Designing a minibinder against a VapC family toxin

The target is a bacterial type II toxin-antitoxin system VapC family toxin: MSLLLDTHAFAWFFLGTGLPRSVRELIEDYEAEIFVSAISAYEIALKYRLGLWPDAGPLVAEFDILTEQAHFQTLDVCAHHAIRAGLLATVHRDPFDRIIVAQAGAERLRIVSKDRQLGALGAEVVWV

The starting design is a helical minibinder of 63 residues: MSESEYIERVREAFERFLEAFKKAKSSEEKKEAFKRFRDVYEKNKGAGLELFREALSILREHR

The two are predicted to dock like this:
């Protein structure tokens, strides 16, 4: 099973809070193929710098080793991902969500996210 | 309770995880050993992130 974590699912998995048991077990399945977007690294670092997410410091400091040890694959943001995100039909506000949804569509991944509204952008969303 | 007490509980659980993982005979037993460790990690405020990522690496490197 190939899954793209949204930023909060990634963060909550490592911070040990905020995920239902079923979602944690889905991510922990060692046969699962787990991706995290490079845009999530940017979102985490930005919110930490702005003081909006003070708990995220360890994620900023250790992003690469966390993904490496968890065997997550970092998904680069290509120009066609960005164009696809810009063209999404709904006027969804958060550019981070638009990039993640566009990447999931282009790479044929399901998204792990608490935000069911990502389905309105065309994503297949997994939560519980 | 202090940060060092949370980390010590997590470290003890990590040692039990290593022992149970070595004795495990199936992927289900390996998953259960990891789940017990993860439950302790969460109960202790996510203290000891390095132990969590090491446990996950061990789980992911085995079939």
């Amino acid at each position: 099973m190939s899954l793209l974590l949204d930023t909060h699912a990634f963060a909550w998995f490592f911070l040990g809070t905020g995920l239902p048991r079923s979602v944690r077990e889905l991510i922990e399945d060692y046969e699962a193929e787990i991706f995290v977007s490079a845009i999530s690294a940017y979102e985490i670092a930005l919110k930490y710098r702005l003081g909006l997410w003070p708990d995220a410091g360890p994620l900023v400091a250790e992003f690469d080793i966390l993904t490496e040890q968890a065997h997550f694959q970092t998904l680069d943001v290509c120009a066609h991902h960005a164009i696809r995100a810009g063209l999404l039909a709904t006027v969804h506000r958060d550019p981070f969500d638009r990039i993640i949804v566009a990447q999931a569509g282009a790479e044929r991944l399901r998204i792990v996210s608490k935000d069911r509204q990502l389905g309105a952008l065309g994503a297949e969303v997994v939560w519980v | 309770m202090s940060e060092s007490e949370y980390i010590e509980r997590v470290r003890e659980a990590f040692e039990r995880f290593l022992e149970a993982f070595k004795k495990a005979k199936s992927s289900e037993e390996k998953k259960e050993a990891f789940k017990r460790f993860r439950d302790v990690y969460e109960k202790n405020k996510g203290a000891g992130l390095e132990l969590f990522r090491e446990a996950l690496s061990i789980l992911r490197e085995h079939r």

The site combines a nonpolar patch (target Phe13, Phe14, Ile65, Leu66 and Ala70), a charged helix (Arg21, Arg24, Glu25 and Glu28) and loops carrying Gly16, Tyr30 and His71. The binder's second helix lies mainly along the charged helix, while its third crosses the nonpolar patch and reaches toward Tyr30 and His71.

All structures and effects described here come from computation, not from experiment. Each candidate is made from, and compared with, the best design so far, called the reference. Substitutions always refer to the binder.

Candidate 1. Binding is evaluated for E42L+R53K+L59F, which is predicted to hurt it severely. In the reference, binder Glu42 forms a salt bridge with target Arg24, and binder Leu59 rests on target Tyr30. Binder Arg53 pairs with target Glu62, hydrogen-bonds to Gln69 and lies across Ile65 and Leu66. Leucine cannot form a salt bridge, and lysine lacks arginine's broad hydrogen-bonding head. Either loss could matter, but the candidate has no reliable placement on the target to inspect.

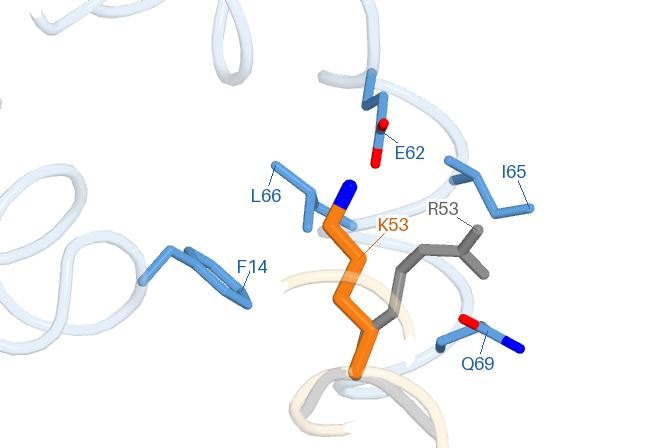
R53K laid onto the reference's pose near target Glu62, Ile65, Leu66 and Gln69, with the old side chain gray, the new one orange and target residues blue. Here and below, any dashes link polar atoms that lie close in one sampled model; some don't hold up in repeat predictions, and the text doesn't count them.

Candidate 2. With E54F in place, the binder is predicted to underperform the reference. Binder Glu54, on the third helix, only grazes target Gln69, yet with phenylalanine there the complex cannot be modelled with confidence. So light a contact does not explain the result, though an exposed aromatic ring may be a poor replacement for a well-solvated charge.

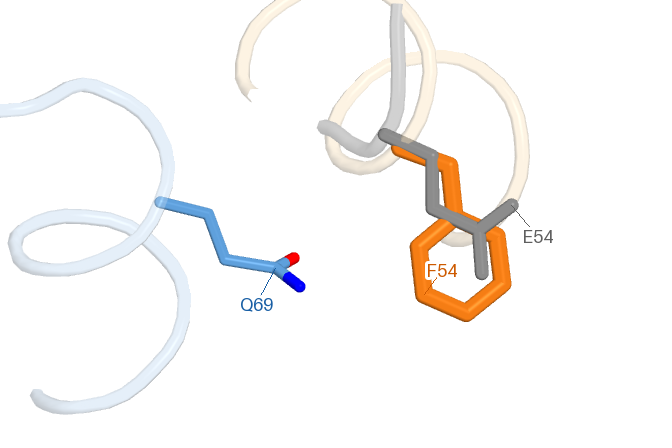
E54F beside target Gln69.

Candidate 3. R38Y+R60D+H62Y greatly weakens predicted binding, leaving no trustworthy pose. Binder Arg38 had salt bridges to target Glu25 and Glu28, which tyrosine cannot keep. Binder Arg60 donated hydrogen bonds to the backbone of target Ile27 and Ala70, whereas aspartate is short and would face those carbonyls with a negative charge. Binder His62 had no lasting contact, so the lost arginines are the likelier causes.

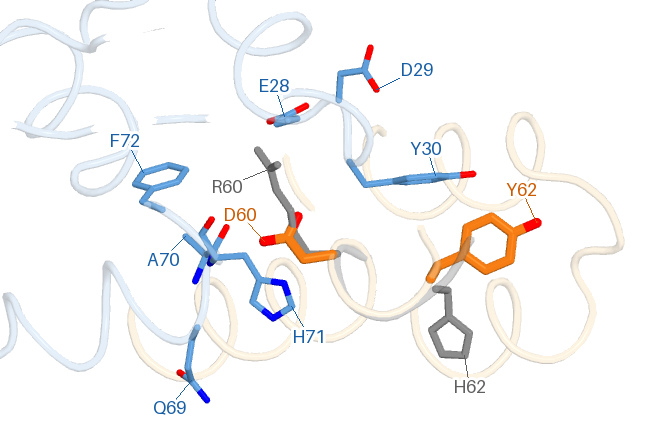
R60D and H62Y laid onto the reference's pose near target Asp29, Tyr30, Ala70 and His71.

Candidate 4. Consider H62F. It is not expected to change binding appreciably. Near the end of the binder's third helix, neither histidine nor phenylalanine settles against the target, so the more hydrophobic ring has no surface to bury itself on. The starting design remains the reference.

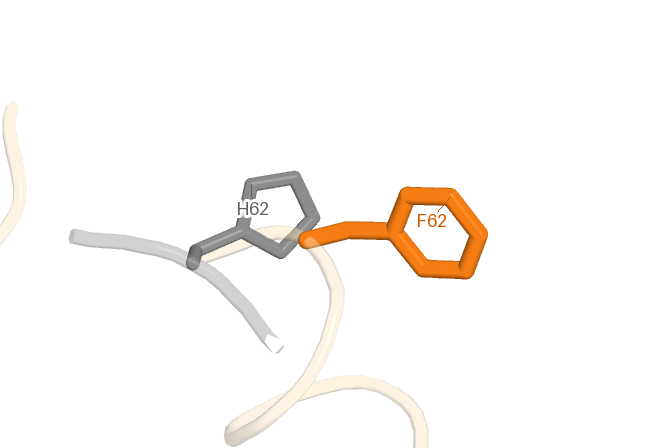
H62F, with no target residue close enough to be drawn.

Candidate 5. Introduced into this binder, E61R is a neutral change for predicted binding and is not kept. Binder Glu61 just brushes target His71, and arginine does the same. Tolerance of a full charge reversal suggests that the charge here contributes little.

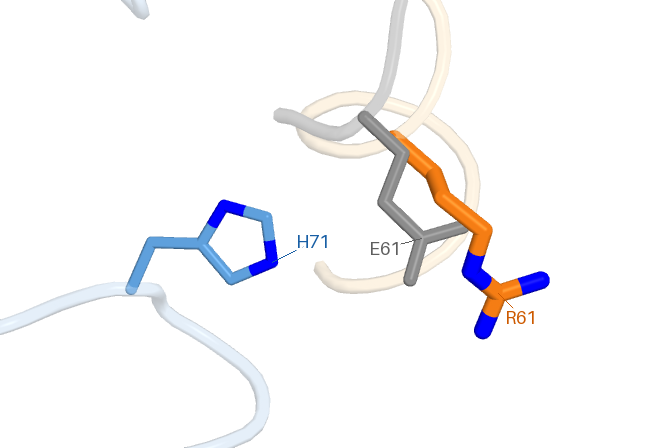
E61R beside target His71.

Candidate 6. Next comes L56V+R60Y+E61R, which is predicted to hurt binding badly and yields no dependable pose. Binder Leu56 sat against target Phe13 and Ala70, and the shorter valine may leave a gap. Tyrosine at binder position 60 cannot reproduce arginine's spread of hydrogen bonds to the target backbone. E61R was harmless alone, so suspicion falls on the other two, without distinguishing them.

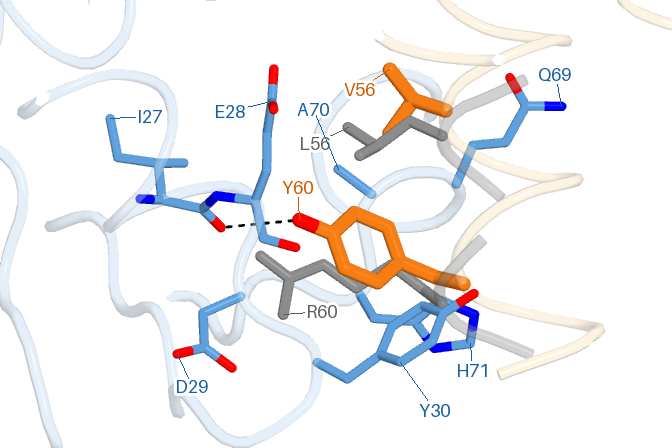
R60Y and L56V near target Ile27, Tyr30, Ala70 and His71.

Candidate 7. Carrying K35H+D39E+L59I, the binder falls short of the reference in predicted binding. Binder Lys35 lightly touched target Glu25, binder Asp39 paired with target Arg21, and binder Leu59 leaned on target Tyr30. Histidine is mostly uncharged, glutamate moves the acid farther out, and isoleucine branches closer to the backbone. These modest shifts may add up, but the new pose is too uncertain to tell.

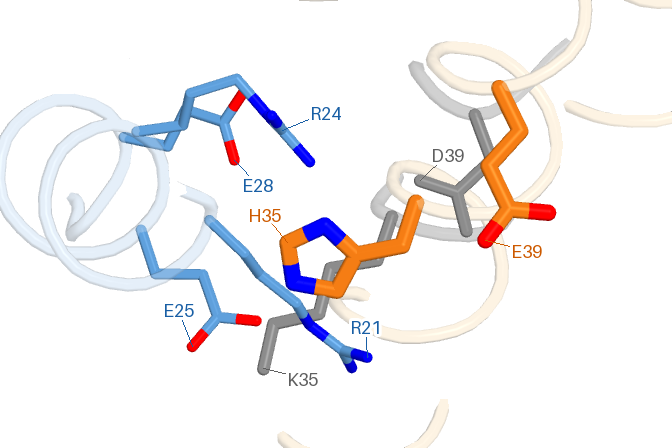
K35H and D39E near target Arg21, Arg24, Glu25 and Glu28.

Candidate 8. R38N+E42D+L56M sharply weakens computed binding, and no credible pose emerges. Asparagine removes the charge with which binder Arg38 engaged target Glu25 and Glu28. Aspartate keeps the charge of binder Glu42 but may not reach target Arg24. Methionine puts a more flexible chain where binder Leu56 met target Phe13 and Ala70. Any of these could contribute.

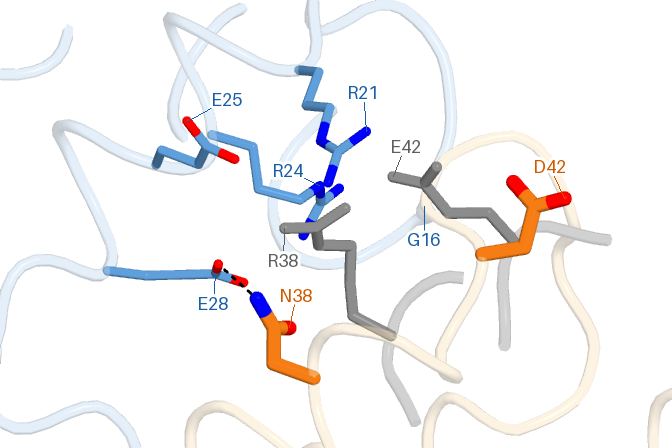
R38N and E42D near target Arg21, Arg24, Glu25 and Glu28.

Candidate 9. Take K31R+K35R+E42R. It is predicted to hurt binding heavily, with the binder's placement unresolved. The first two substitutions preserve charge where binder Lys31 contacted target Tyr30 and binder Lys35 skimmed target Glu25. E42R, however, replaces the acidic partner of target Arg24 with another arginine. Repulsion is a plausible cause, although it is not tested alone.

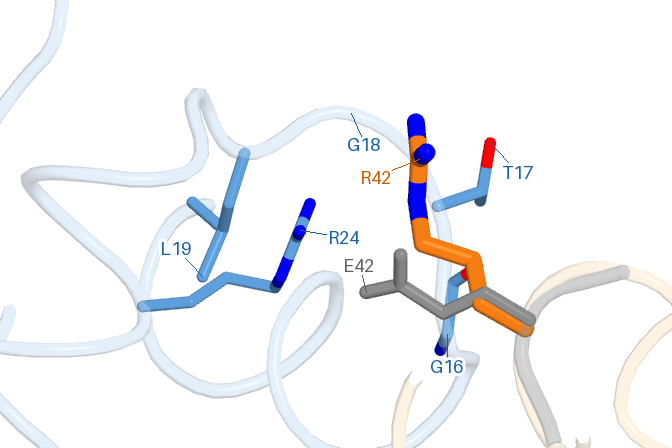
E42R laid onto the reference's pose near target Gly16, Leu19 and Arg24.

Candidate 10. Y41W is an improvement for predicted binding. On the second helix, binder Tyr41 hydrogen-bonded to the backbone of target Phe14 and touched Gly16. Tryptophan gives up that bond but spreads across target Phe14, Leu15 and Gly16. The broader nonpolar contact appears to be worth more than the hydroxyl's bond. Because this is a single substitution, the gain belongs to it, and the candidate becomes the reference.

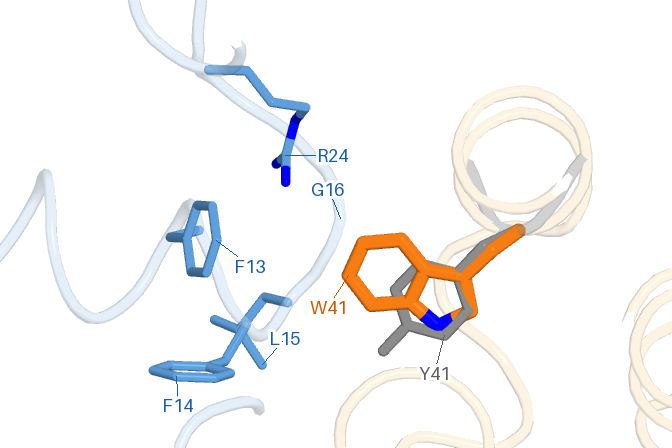
Y41W beside target Phe14, Leu15 and Gly16.

Candidate 11. Binding is evaluated for S57T, which is predicted to hurt it. Binder Ser57 fits against target Gln69, while threonine makes only glancing contact. Binder Arg60 also loses a hydrogen bond that it makes in the reference to the backbone of target Asp29. The extra methyl group may disturb how this end of the third helix is seated.

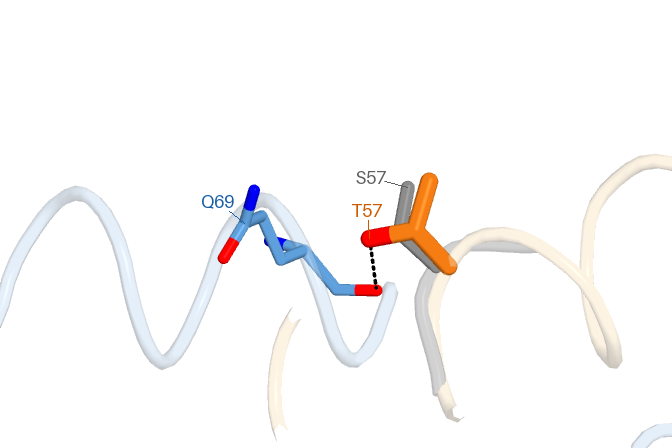
S57T beside target Gln69.

Candidate 12. With F34Y+K35R+L59Y in place, the binder is predicted to outperform the reference. Binder Tyr34 keeps the ring contact with target Glu28 and adds a hydrogen bond to it. Binder Arg35 retains the salt bridge that lysine makes to target Glu25 in the reference, despite nearing the like-charged target Arg21. Binder Tyr59 trades leucine's contact with target Tyr30 for a faint one with Glu28. Elsewhere, binder Lys31 leaves target Tyr30, and binder Arg60 loses its bond to target Asp29. The polar contacts along the charged helix may outweigh these losses, but no single substitution can be credited. All three are carried forward.

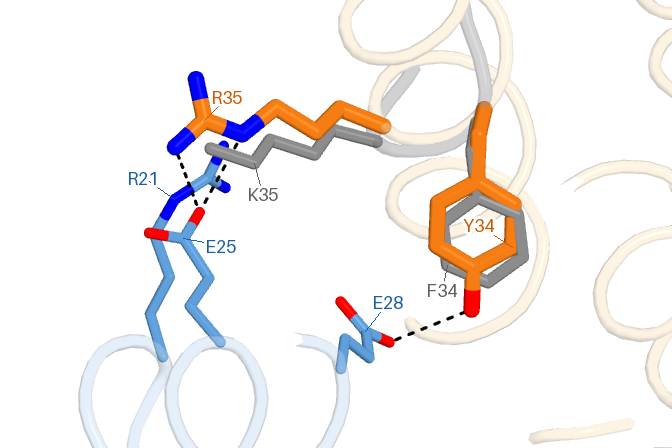
K35R and F34Y near target Arg21, Glu25 and Glu28.

Candidate 13. E42L drastically weakens predicted binding. Binder Glu42 lay against target Gly16 and Arg24 and formed a salt bridge with the latter, while the leucine variant has no convincing pose. This isolates one substitution from candidate 1 and suggests that the reference needs negative charge facing this basic part of the target.

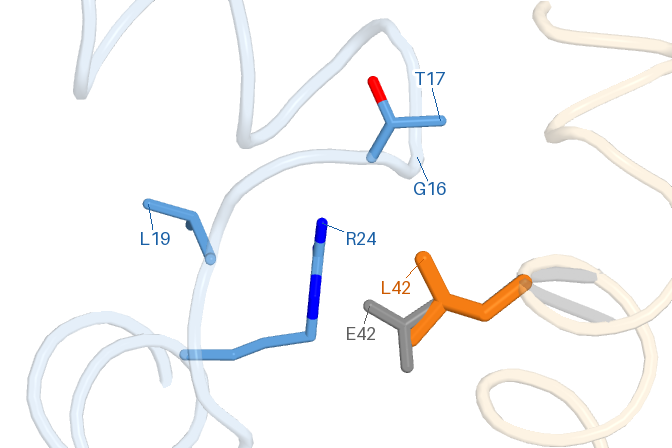
E42L laid onto the reference's pose near target Gly16, Leu19 and Arg24.

Candidate 14. Now consider L56I+E61G+H62L. It helps predicted binding. Binder Ile56 keeps leucine's contacts with target Phe13 and Ala70 and adds Glu28. Binder Gly61 makes a backbone hydrogen bond to target His71, which glutamate had only brushed, and binder Leu62 meets target Tyr30, where histidine had no partner. Binder Ser57 gains hydrogen bonds to target Gln69 and His71, and binder Arg60 recovers its bond to target Asp29, though binder Tyr34 loses its bond to target Glu28. The end of the third helix seems to settle closer, perhaps helped by glycine's small size and flexibility. The three substitutions enter the reference together.

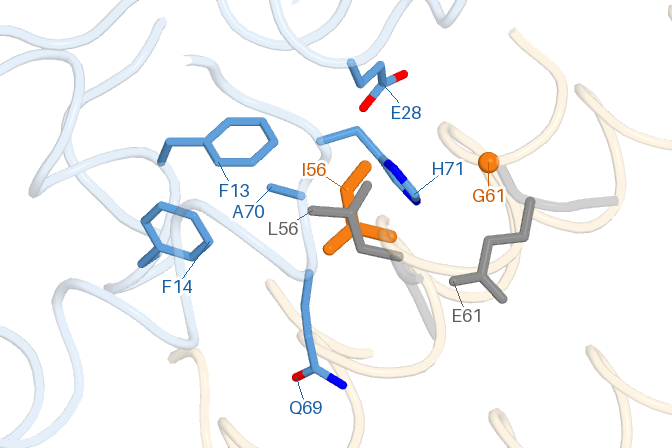
L56I and E61G near target Phe13, Glu28, Ala70 and His71.

Candidate 15. Introduced into this binder, K23A+E42L+K43E is neutral for predicted binding and is not retained. Binder Leu42 loses the salt bridge but lies against target Gly16 and Arg24, and binder Arg63 gains a salt bridge with target Glu33. Binder positions 23 and 43 have no persistent target contact before or after. Both changes make the binder more negative, which may offset the loss of its Glu42 at a distance.

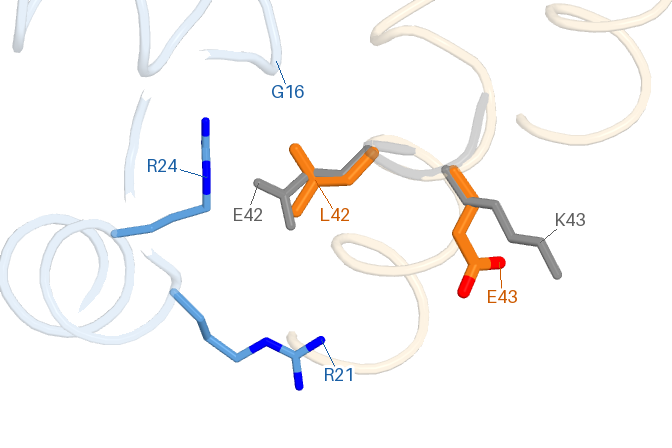
E42L and K43E near target Gly16, Arg21 and Arg24.

Candidate 16. E42L is evaluated alone on the current reference, and it is predicted to hurt binding severely. The bridge from binder Glu42 to target Arg24 is removed, and the pose becomes unreliable. The improved third helix therefore does not account for the tolerance in candidate 15, which must involve K23A, K43E or both.

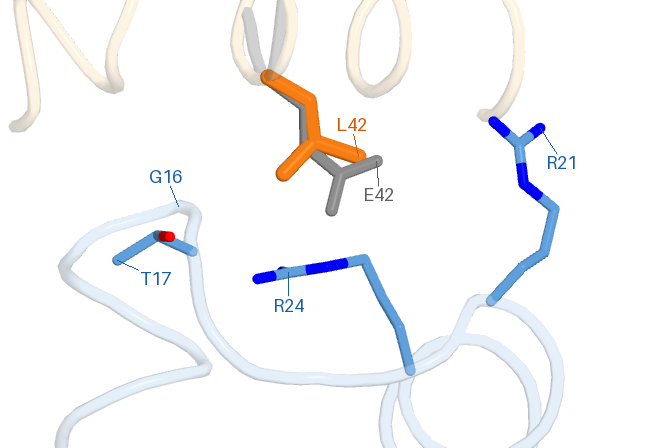
E42L laid onto the reference's pose near target Gly16, Arg21 and Arg24.

Candidate 17. With S27P+E42L+K43E in place, the binder roughly matches the reference in predicted binding. Binder Pro27, like serine, only skims target Tyr30. Binder Leu42 contacts target Gly16, Arg21 and Arg24 without a salt bridge, and binder Glu43 has no stable partner. Both candidates that tolerate E42L contain K43E, suggesting that a neighboring acid can compensate electrostatically, although the pair is never tested by itself. The reference stands.

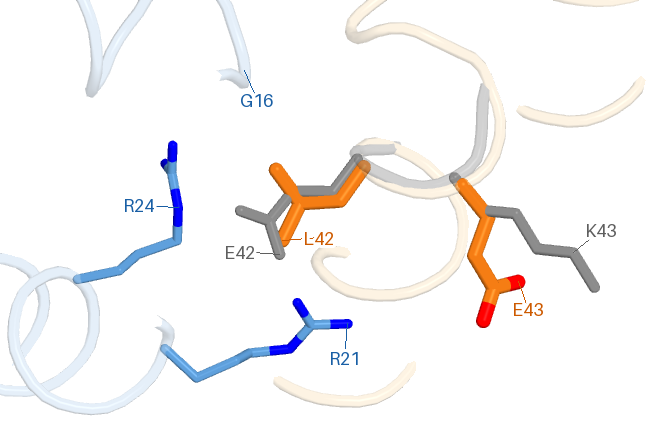
E42L and K43E beside target Gly16, Arg21 and Arg24.

Candidate 18. Y6R+S27P+K43E leaves predicted binding essentially unchanged. Binder positions 6 and 43 stay clear of the target, and position 27 still just brushes target Tyr30. Binder Tyr34 regains its hydrogen bond to target Glu28 without evident benefit. With binder Glu42 present, K43E brings no visible gain in this combination, and the candidate is not kept.

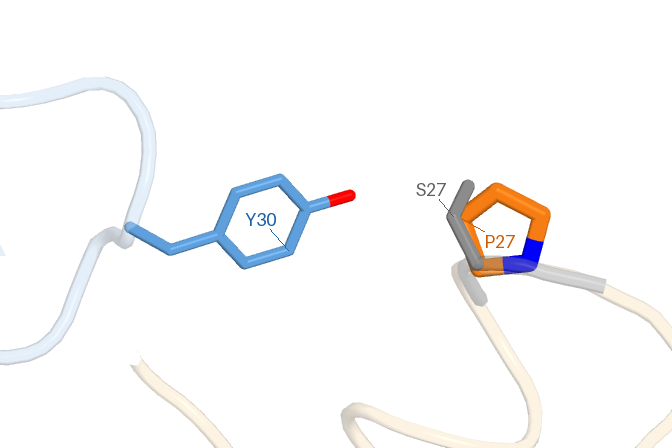
S27P beside target Tyr30.

The best design is candidate 14, which carries F34Y+K35R+Y41W+L56I+L59Y+E61G+H62L. It has a confidently modelled interface and is predicted to bind far better than the starting design.

Its sequence is: MSESEYIERVREAFERFLEAFKKAKSSEEKKEAYRRFRDVWEKNKGAGLELFREAISIYRGLR

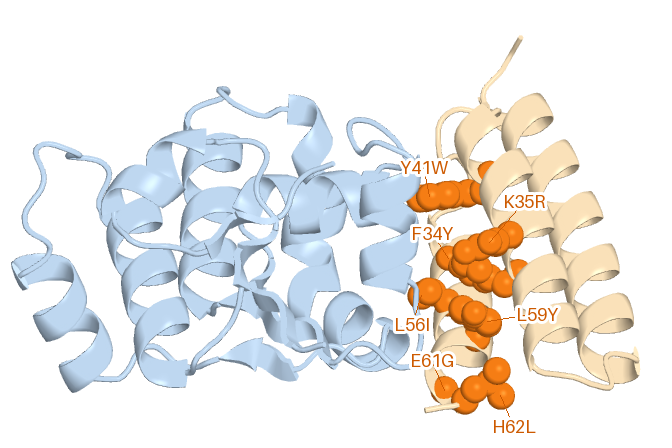
The final complex, with the target pale blue, the binder pale orange and the side chains that differ from the start shown as orange spheres.

Over the target's nonpolar patch, the predictions favor broad hydrophobic coverage. Tryptophan at binder position 41, against target Phe14, Leu15 and Gly16, is the one gain shown in isolation. Binder Leu49, Phe52 and Ile56 cover target Phe13, Phe14, Leu66 and Ala70, though the first two were never varied.

Along the charged helix, the predictions favor complementary charges: binder Arg35 and Arg38 toward target Glu25 and Glu28, with binder Tyr34 resting on the latter, and binder Asp39 and Glu42 toward target Arg21 and Arg24. Position 42 is safest as glutamate, since leucine is tolerated only in combinations that put an acid at 43.

On the third helix, they favor keeping binder Arg53 for target Glu62 and Gln69, and binder Arg60 for the target's backbone carbonyls. Small residues at binder positions 57 and 61 suit the approach to target Gln69 and His71, while binder Tyr59 and Leu62 cover target Tyr30 in the final model.

The predictions argue against threonine at binder position 57, phenylalanine at 54 and uncompensated loss of the acid at 42. Replacing binder Arg38, Arg53 or Arg60 also looks risky, although that evidence comes only from combined substitutions.